# Side-chain replacements in a minibinder against the chloroplast ATP synthase epsilon chain

The target is the chloroplastic ATP synthase epsilon chain from Mesangiospermae.

Target sequence: MTLNLCVLTPNRIVLDSEVKEIILSTNSGQIGVLPNHAPIATAVDIGILRIRLNDQWLTMALMGGFARIGNNEITILVNDAEKGSEIDPQEARQTLEISEANLKKAEGKRQTIEANLALRRARTRVEAINVISELVGVPE

Starting binder: NERIERIIVEIFRETLEEIRNGEISEEEAKAIMRNLIDFLRAYLRRSPSEEIRRLLEAYLKYEQ

Structure prediction before any mutation:
Amino acid sequence: MTLNLCVLTPNRIVLDSEVKEIILSTNSGQIGVLPNHAPIATAVDIGILRIRLNDQWLTMALMGGFARIGNNEITILVNDAEKGSEIDPQEARQTLEISEANLKKAEGKRQTIEANLALRRARTRVEAINVISELVGVPE
Amino acid sequence: NERIERIIVEIFRETLEEIRNGEISEEEAKAIMRNLIDFLRAYLRRSPSEEIRRLLEAYLKYEQ
């Protein structure tokens, strides 16, 4: 029994595949989705999507959006998505450092909100790299 | 991209109808609408579409 998962951004389909399970980060916490899950429509926060393919897990960094689940179909619409395996670790760490510095420099409400969002995105990209290492899940 | 646009149109219309009918809580609907408006604006910056523009307008009117 499988789910049909489609992850897309405004300009491309990032993943379109049969999967066994996903773990999705929402504003109210993580939800796990298995076949025959009840219908859901929910906002998706900046965070990690975990996808189980047979006995392996795939990780994506999601930059916020929307998910609709029903009839063993999952559609995730996000502003941006990156597979953790495709993120350059050095670039991700450098972006995180820049984002932290920009938050310290931010003046006023608007700049602070924008800097916090950028920092959350940068942290999530770094987390997606680290989660792959921890969630490959097979005893070494 | 015709497949991406078809998926967007179907999902956004169904979701807006559920919000209008009160099938989604007010708090969750607010979060959903904000994220969907951002998505539609991002789509339109790359791909002009009258159908997508009308969807954005419908979401913005309901948000008021």

Nothing here has been measured at the bench: the structures and all effects on binding are computed predictions.

## 1. p.Ile7Leu, p.Glu18Ala, p.Arg46Asp

This mutant ranks lower than the starting binder, which remains the baseline. On the binder's first helix, Ile7 rests against target Leu8, which Leu7 only grazes, and Ala18 gives up Glu18's salt bridge to target Arg68. On the second helix, Asp46 loses Arg46's contact with target Asn11. Any of these losses could contribute.

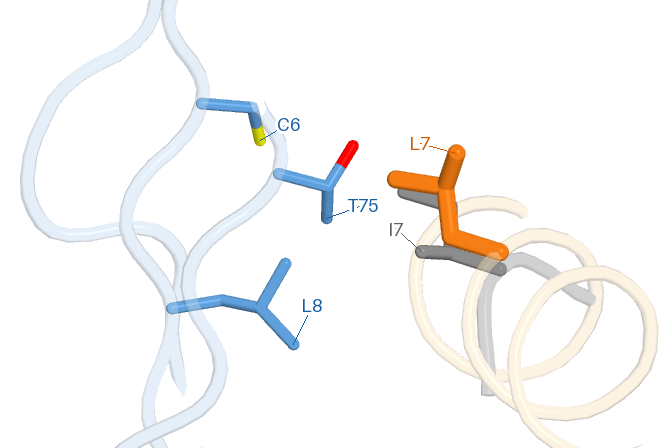
p.Ile7Leu beside target Cys6, Leu8 and Thr75, with the old side chain gray, the new one orange and target residues blue. In every panel, a dashed line is a polar contact in that particular model; the text goes by what most predictions agree on, which may be fewer bonds.

## 2. p.Glu10Arg, p.Phe12Tyr, p.Ile24Val, p.Leu36Met

Predicted affinity is higher, and all four replacements enter the baseline. In helix 1, Glu10 has no steady partner, whereas Arg10 forms a salt bridge with target Glu73, though near the like-charged target Arg68. Tyr12 touches target Leu77 less than Phe12 does. Loop residue Val24 still skims target Ala41, and Met36 in helix 2 still meets target Phe66.

Elsewhere, binder Thr15 loses target Phe66, and binder Glu28 loses its hydrogen bonds to target Thr42 and Ala43. The new charge pair plausibly outweighs these losses, but it is not tested alone.

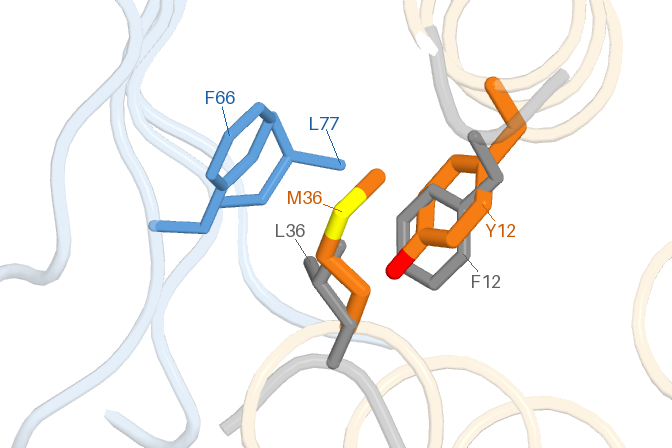
p.Leu36Met and p.Phe12Tyr with target Phe66 and Leu77.

## 3. p.Arg3Phe, p.Glu14Phe, p.Tyr43Ile

The predicted effect is strongly negative. In the baseline, Arg3 in helix 1 lies against target Ile13 and pairs with target Asp16, Glu14 pairs with target Arg68, and Tyr43 in helix 2 covers target Pro10. Phenylalanine cannot form either salt bridge, which may matter, but the mutant cannot be placed reliably on the target, so its contacts are unknown.

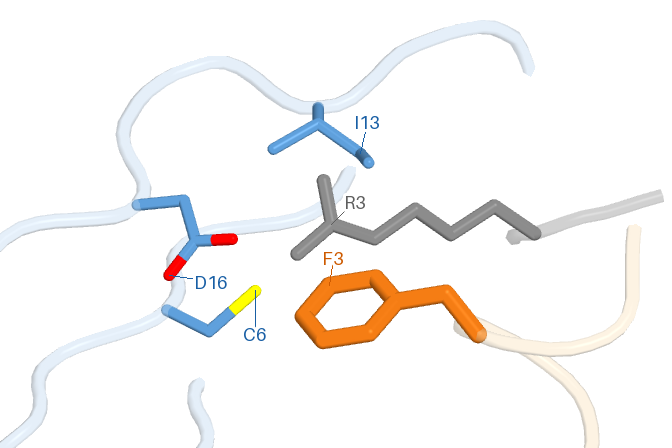
p.Arg3Phe with target Cys6, Ile13 and Asp16.

## 4. p.Ile11Val, p.Glu14Asp, p.Ile32Val, p.Tyr43Gly

This combination ranks far lower. In helix 1, Val11 keeps target Arg68 and trades target Thr75 for Phe66 and Leu77, while the shorter Asp14 loses its salt bridge. In helix 2, Ile32 spans target Thr42, Ala43 and Phe66, but Val32 reaches only Thr42, and Gly43 hardly meets target Pro10. Every replacement shrinks a side chain, so a looser fit is a reasonable guess.

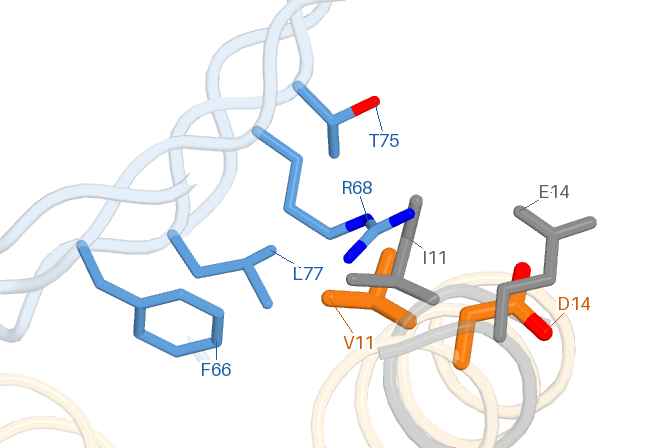
p.Ile11Val and p.Glu14Asp with target Phe66, Arg68, Thr75 and Leu77.

## 5. p.Glu2Arg, p.Ile4Leu, p.Glu14Ile, p.Ile32Leu

Predicted affinity is essentially unchanged, so the baseline stays. Early in helix 1, position 2 has no lasting target contact with either charge, and Leu4 adds target Leu8 to Ile4's contacts with target Asn11, Arg12 and Ile13. Leu32 keeps target Thr42 and Phe66, exchanging Ala43 for Ala41. Ile14 leans on target Arg68 without a salt bridge, suggesting that this bridge is dispensable or its loss offset.

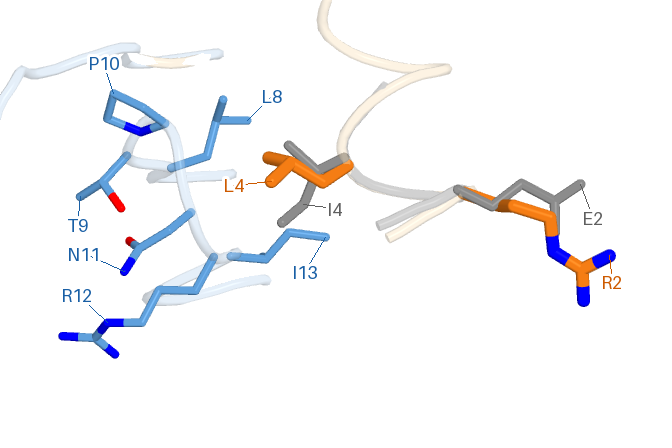
p.Ile4Leu and p.Glu2Arg with target Leu8 through Ile13.

## 6. p.Tyr12Asn, p.Glu14Asp, p.Ile32Gln, p.Phe39Asn

Here predicted affinity is much lower. No trustworthy binding arrangement emerges, leaving only the old contacts to reason from. Baseline Phe39, in helix 2, lies across target Thr9, Pro10, Leu77 and Val78, and Ile32 reaches target Phe66. Polar amides probably suit these largely nonpolar surfaces poorly. The binder's light Tyr12 contact and Glu14 salt bridge are also at stake.

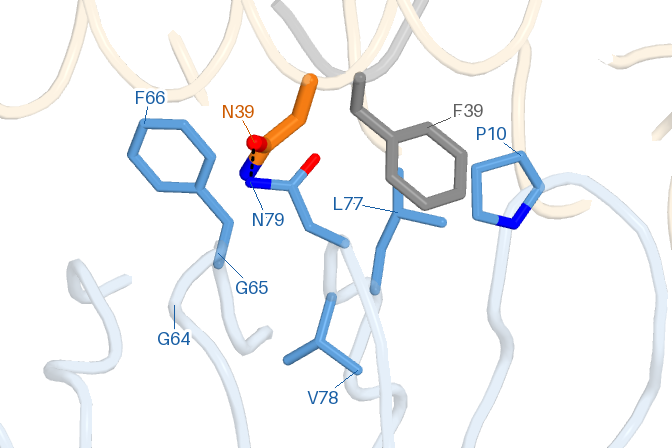
p.Phe39Asn with target residues including Pro10, Phe66, Leu77 and Val78.

## 7. p.Arg3Pro, p.Ile11Leu, p.Ile32Trp, p.Asn35Tyr

Together these have a large negative predicted effect. Pro3 loses target Ile13 and Asp16, while Leu11 preserves contact with target Arg68 and Thr75. Bulky Trp32 retains only target Phe66. In helix 2, Asn35 hydrogen-bonds to the backbone of target Gly65; Tyr35 bonds to that of target Asn79 instead, lying against target Gly65 and Leu77. The losses at binder positions 3 and 32 may outweigh what tyrosine adds.

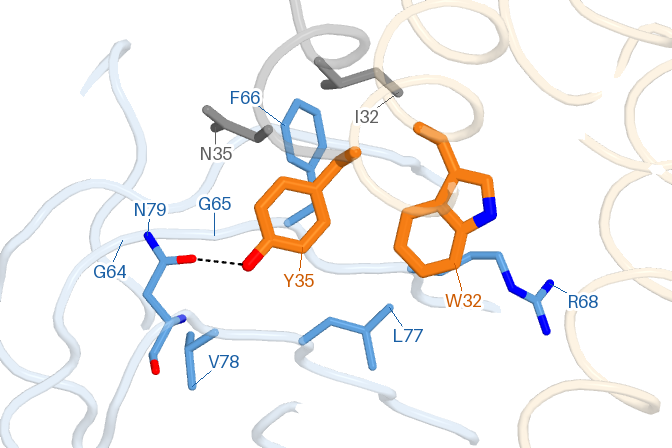
p.Asn35Tyr and p.Ile32Trp with target residues including Gly65, Phe66, Leu77 and Asn79.

## 8. p.Ile4Leu, p.Ile11Thr, p.Ile32Leu, p.Ala42Gly

The mutant ranks about level with the baseline and is not kept. Leu4 again adds target Leu8, and Leu32 again shifts toward target Ala41. Thr11 holds target Arg68 while swapping target Thr75 for Phe66. In helix 2, Gly42 loses most of Ala42's contact with target Pro10. These modest changes seem either harmless or mutually cancelling.

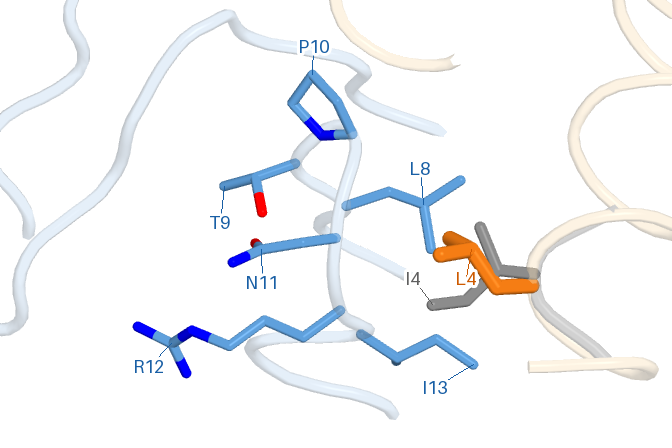
p.Ile4Leu with target Leu8 through Ile13.

## 9. p.Ile4Leu, p.Ile11Thr, p.Glu14Gln

The predicted effect is roughly neutral, leaving the baseline in place. Binder Leu4 and Phe39 both gain target Leu8, while Thr11 only brushes target Arg68, Thr75 and Leu77. Gln14 replaces the salt bridge to target Arg68 with a hydrogen bond, further suggesting that position 14 need not be charged.

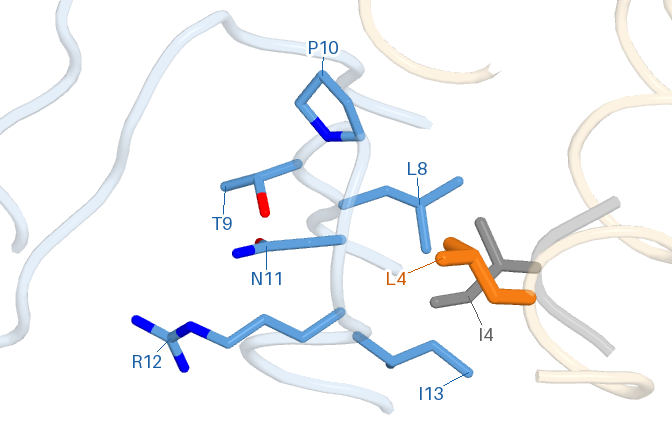
p.Ile4Leu beside target residues including Leu8, Asn11, Arg12 and Ile13.

## 10. p.Glu14Trp, p.Glu18Ala, p.Ile32Val

Predicted affinity comes out far lower. Trp14 spreads over target Arg68, Ile69 and Gly70, but neither it nor Ala18 can balance the arginine's charge. Val32 again loses target Ala43 and Phe66, although binder Glu28 recovers its hydrogen bonds. Removing both acids, shortening residue 32, or the two together could be responsible.

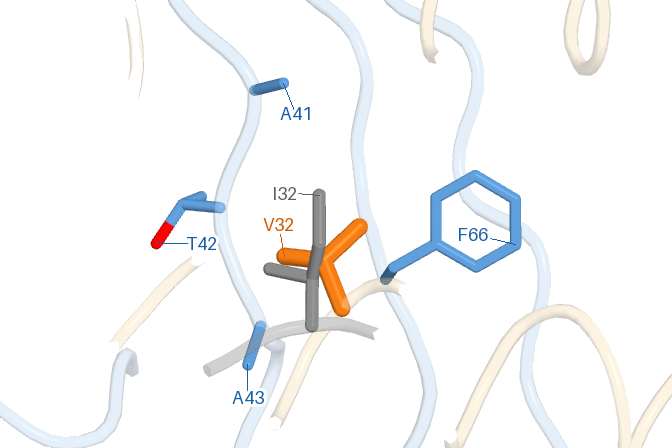
p.Ile32Val with target Ala41, Thr42, Ala43 and Phe66.

## 11. p.Arg3Ile, p.Thr15Gly, p.Ile32Val, p.Arg46Pro

This set ranks much lower than the baseline. Its position on the target is too uncertain to assign contacts. Ile3 cannot reproduce Arg3's pairing with target Asp16, and Val32 has less reach than Ile32. Thr15 only skims target Arg68 and Arg46 meets target Asn11, but glycine and proline could also destabilize helices 1 and 2, respectively.

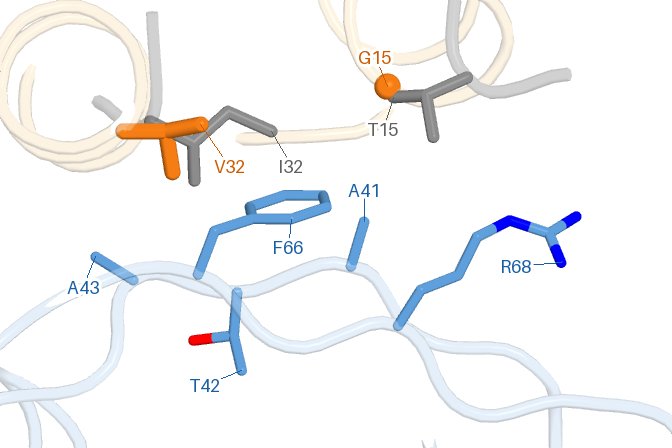
p.Ile32Val and p.Thr15Gly with target Ala41, Thr42, Ala43, Phe66 and Arg68.

## 12. p.Ile4Leu, p.Tyr12Glu, p.Glu18Lys, p.Tyr43Lys

A strongly negative effect is predicted. The binder shifts, and although its Met36 gains target Leu77, none of the replaced positions keeps a stable contact. Possible causes are repulsion between Lys18 and target Arg68, and charges replacing the aromatic rings beside target Leu77 and Pro10.

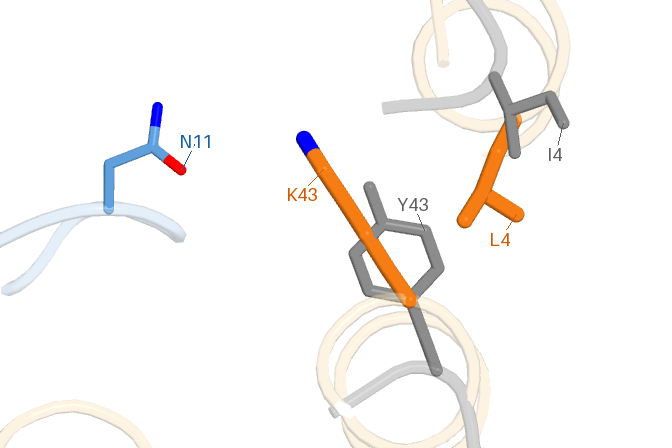
p.Ile4Leu and p.Tyr43Lys with target Asn11, the old binder overlaid on the new pose.

## 13. p.Arg3Leu, p.Arg10Tyr, p.Ile11Tyr

The mutant's predicted affinity is far lower. It yields no dependable model of the complex. The replacements remove the binder's charged partners for target Asp16 and Glu73, and Tyr11 may be too large for Ile11's place against target Arg68 and Thr75.

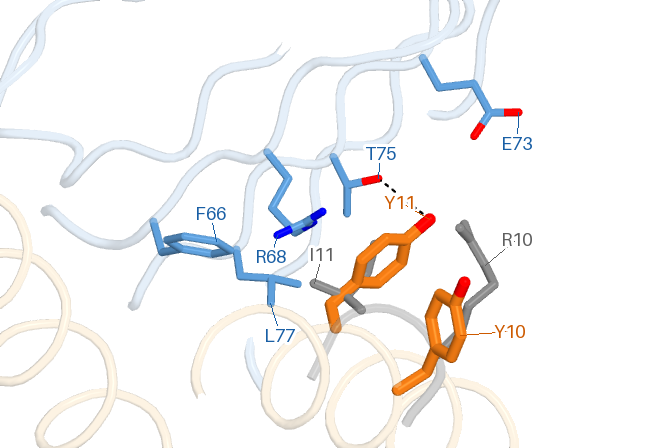
p.Ile11Tyr and p.Arg10Tyr with target Phe66, Arg68, Glu73, Thr75 and Leu77.

## 14. p.Ile4Gln, p.Thr15Phe, p.Met36Asp

This mutant ranks far lower. It does gain contacts: Gln4 hydrogen-bonds to the backbone of target Thr9 and Pro10, and Phe15 reaches target Ala41 and Phe66. However, Asp36 scarcely touches target Phe66, where Met36 sits snugly, and binder Arg3 slips off target Ile13. Placing a carboxylate beside an aromatic surface may cost more than the new contacts return.

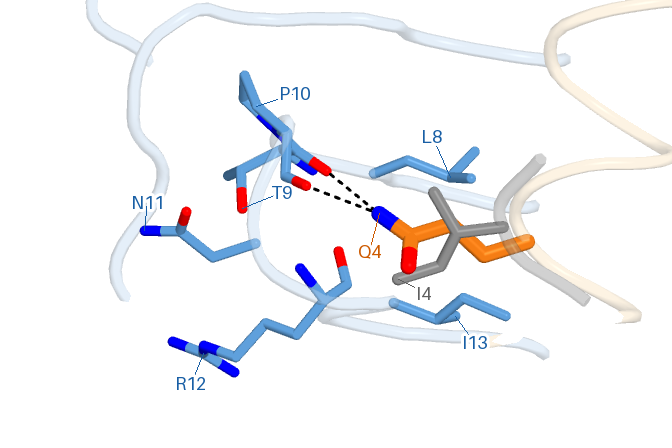
p.Ile4Gln with target Leu8 through Ile13.

## 15. p.Ile7Ala, p.Ile32Val, p.Phe39Tyr

The predicted effect is negative and large. Ala7 largely loses target Leu8, and binder Ile4 loses target Asn11. Yet Val32 keeps Ile32's partners this time, and Tyr39 keeps Phe39's while adding a hydrogen bond to the backbone of target Thr9. The contacts do not readily explain so large a drop.

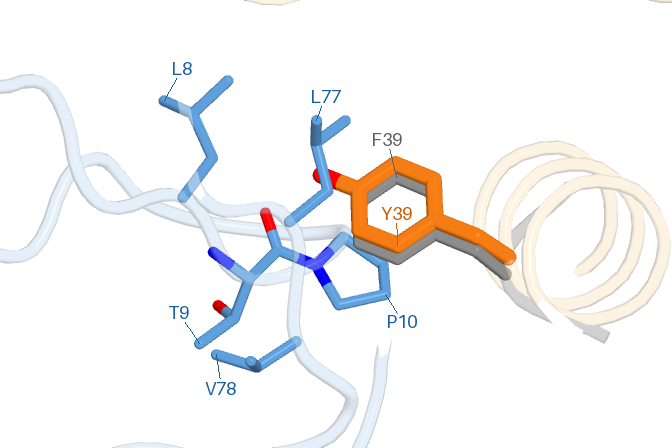
p.Phe39Tyr with target Leu8, Thr9, Pro10, Leu77 and Val78.

## 16. p.Ile4Leu, p.Thr15Val, p.Ser47Asn

This mutant ranks higher and becomes the baseline. Leu4 adds target Leu8, Val15 settles against target Arg68 where Thr15 only grazes it, and loop residue Asn47 makes a faint new contact with target Pro10. Binder Ile7 gains target Ile13, binder Phe39 gains target Leu8, and binder Glu28 hydrogen-bonds to the backbone of target Ala41.

Since Leu4 also appears in neutral mutants, Val15, with a methyl in place of a hydroxyl, is a tempting explanation, but nothing isolates it.

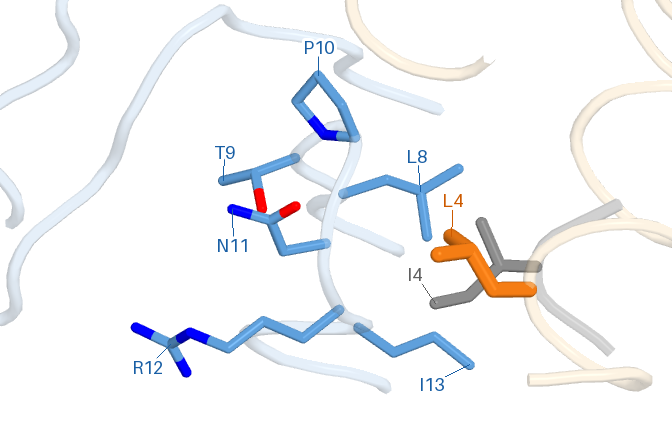
p.Ile4Leu against the target stretch from Leu8 to Ile13.

## What this target wants from a binder

Mutant 16 is the best design overall, with far higher predicted affinity than the start and a confidently modelled interface. It carries p.Ile4Leu, p.Glu10Arg, p.Phe12Tyr, p.Thr15Val, p.Ile24Val, p.Leu36Met and p.Ser47Asn.

Final binder: NERLERIIVRIYREVLEEIRNGEVSEEEAKAIMRNMIDFLRAYLRRNPSEEIRRLLEAYLKYEQ

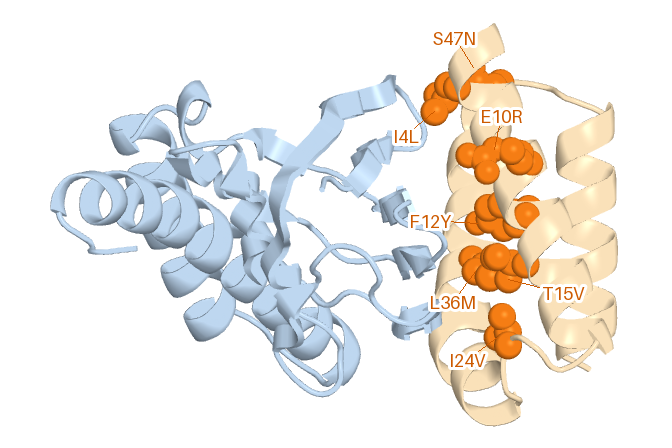
The final complex, with the target pale blue, the binder pale orange and side chains that differ from the start as orange spheres.

The predictions favor a nonpolar binder face laid across the target's strands, though every positional preference is inferred from grouped replacements. Binder Leu4 and Ile7 cover target Leu8 and Ile13. Binder Tyr12, Ile32 and Met36 gather around target Phe66, with leucine tolerated at 32. Binder Phe39 links target Leu8 through Pro10 with Leu77 and Val78, and binder Tyr43 also covers Pro10.

Around this core, the predictions favor complementary charges: binder Arg3 with target Asp16, binder Arg10 with target Glu73, and binder Glu18 with target Arg68, against which binder Val15 also rests. Binder Asn35 and Arg46 supply hydrogen bonds to target Gly65 and Asn11. Binder position 14 appears to accept isoleucine or glutamine, and position 11 threonine.

The predictions disfavor combinations that remove binder Arg3, Glu18, Phe39 or Tyr43, put valine, glutamine or tryptophan at 32, bring charge into the nonpolar face, or introduce proline into a helix.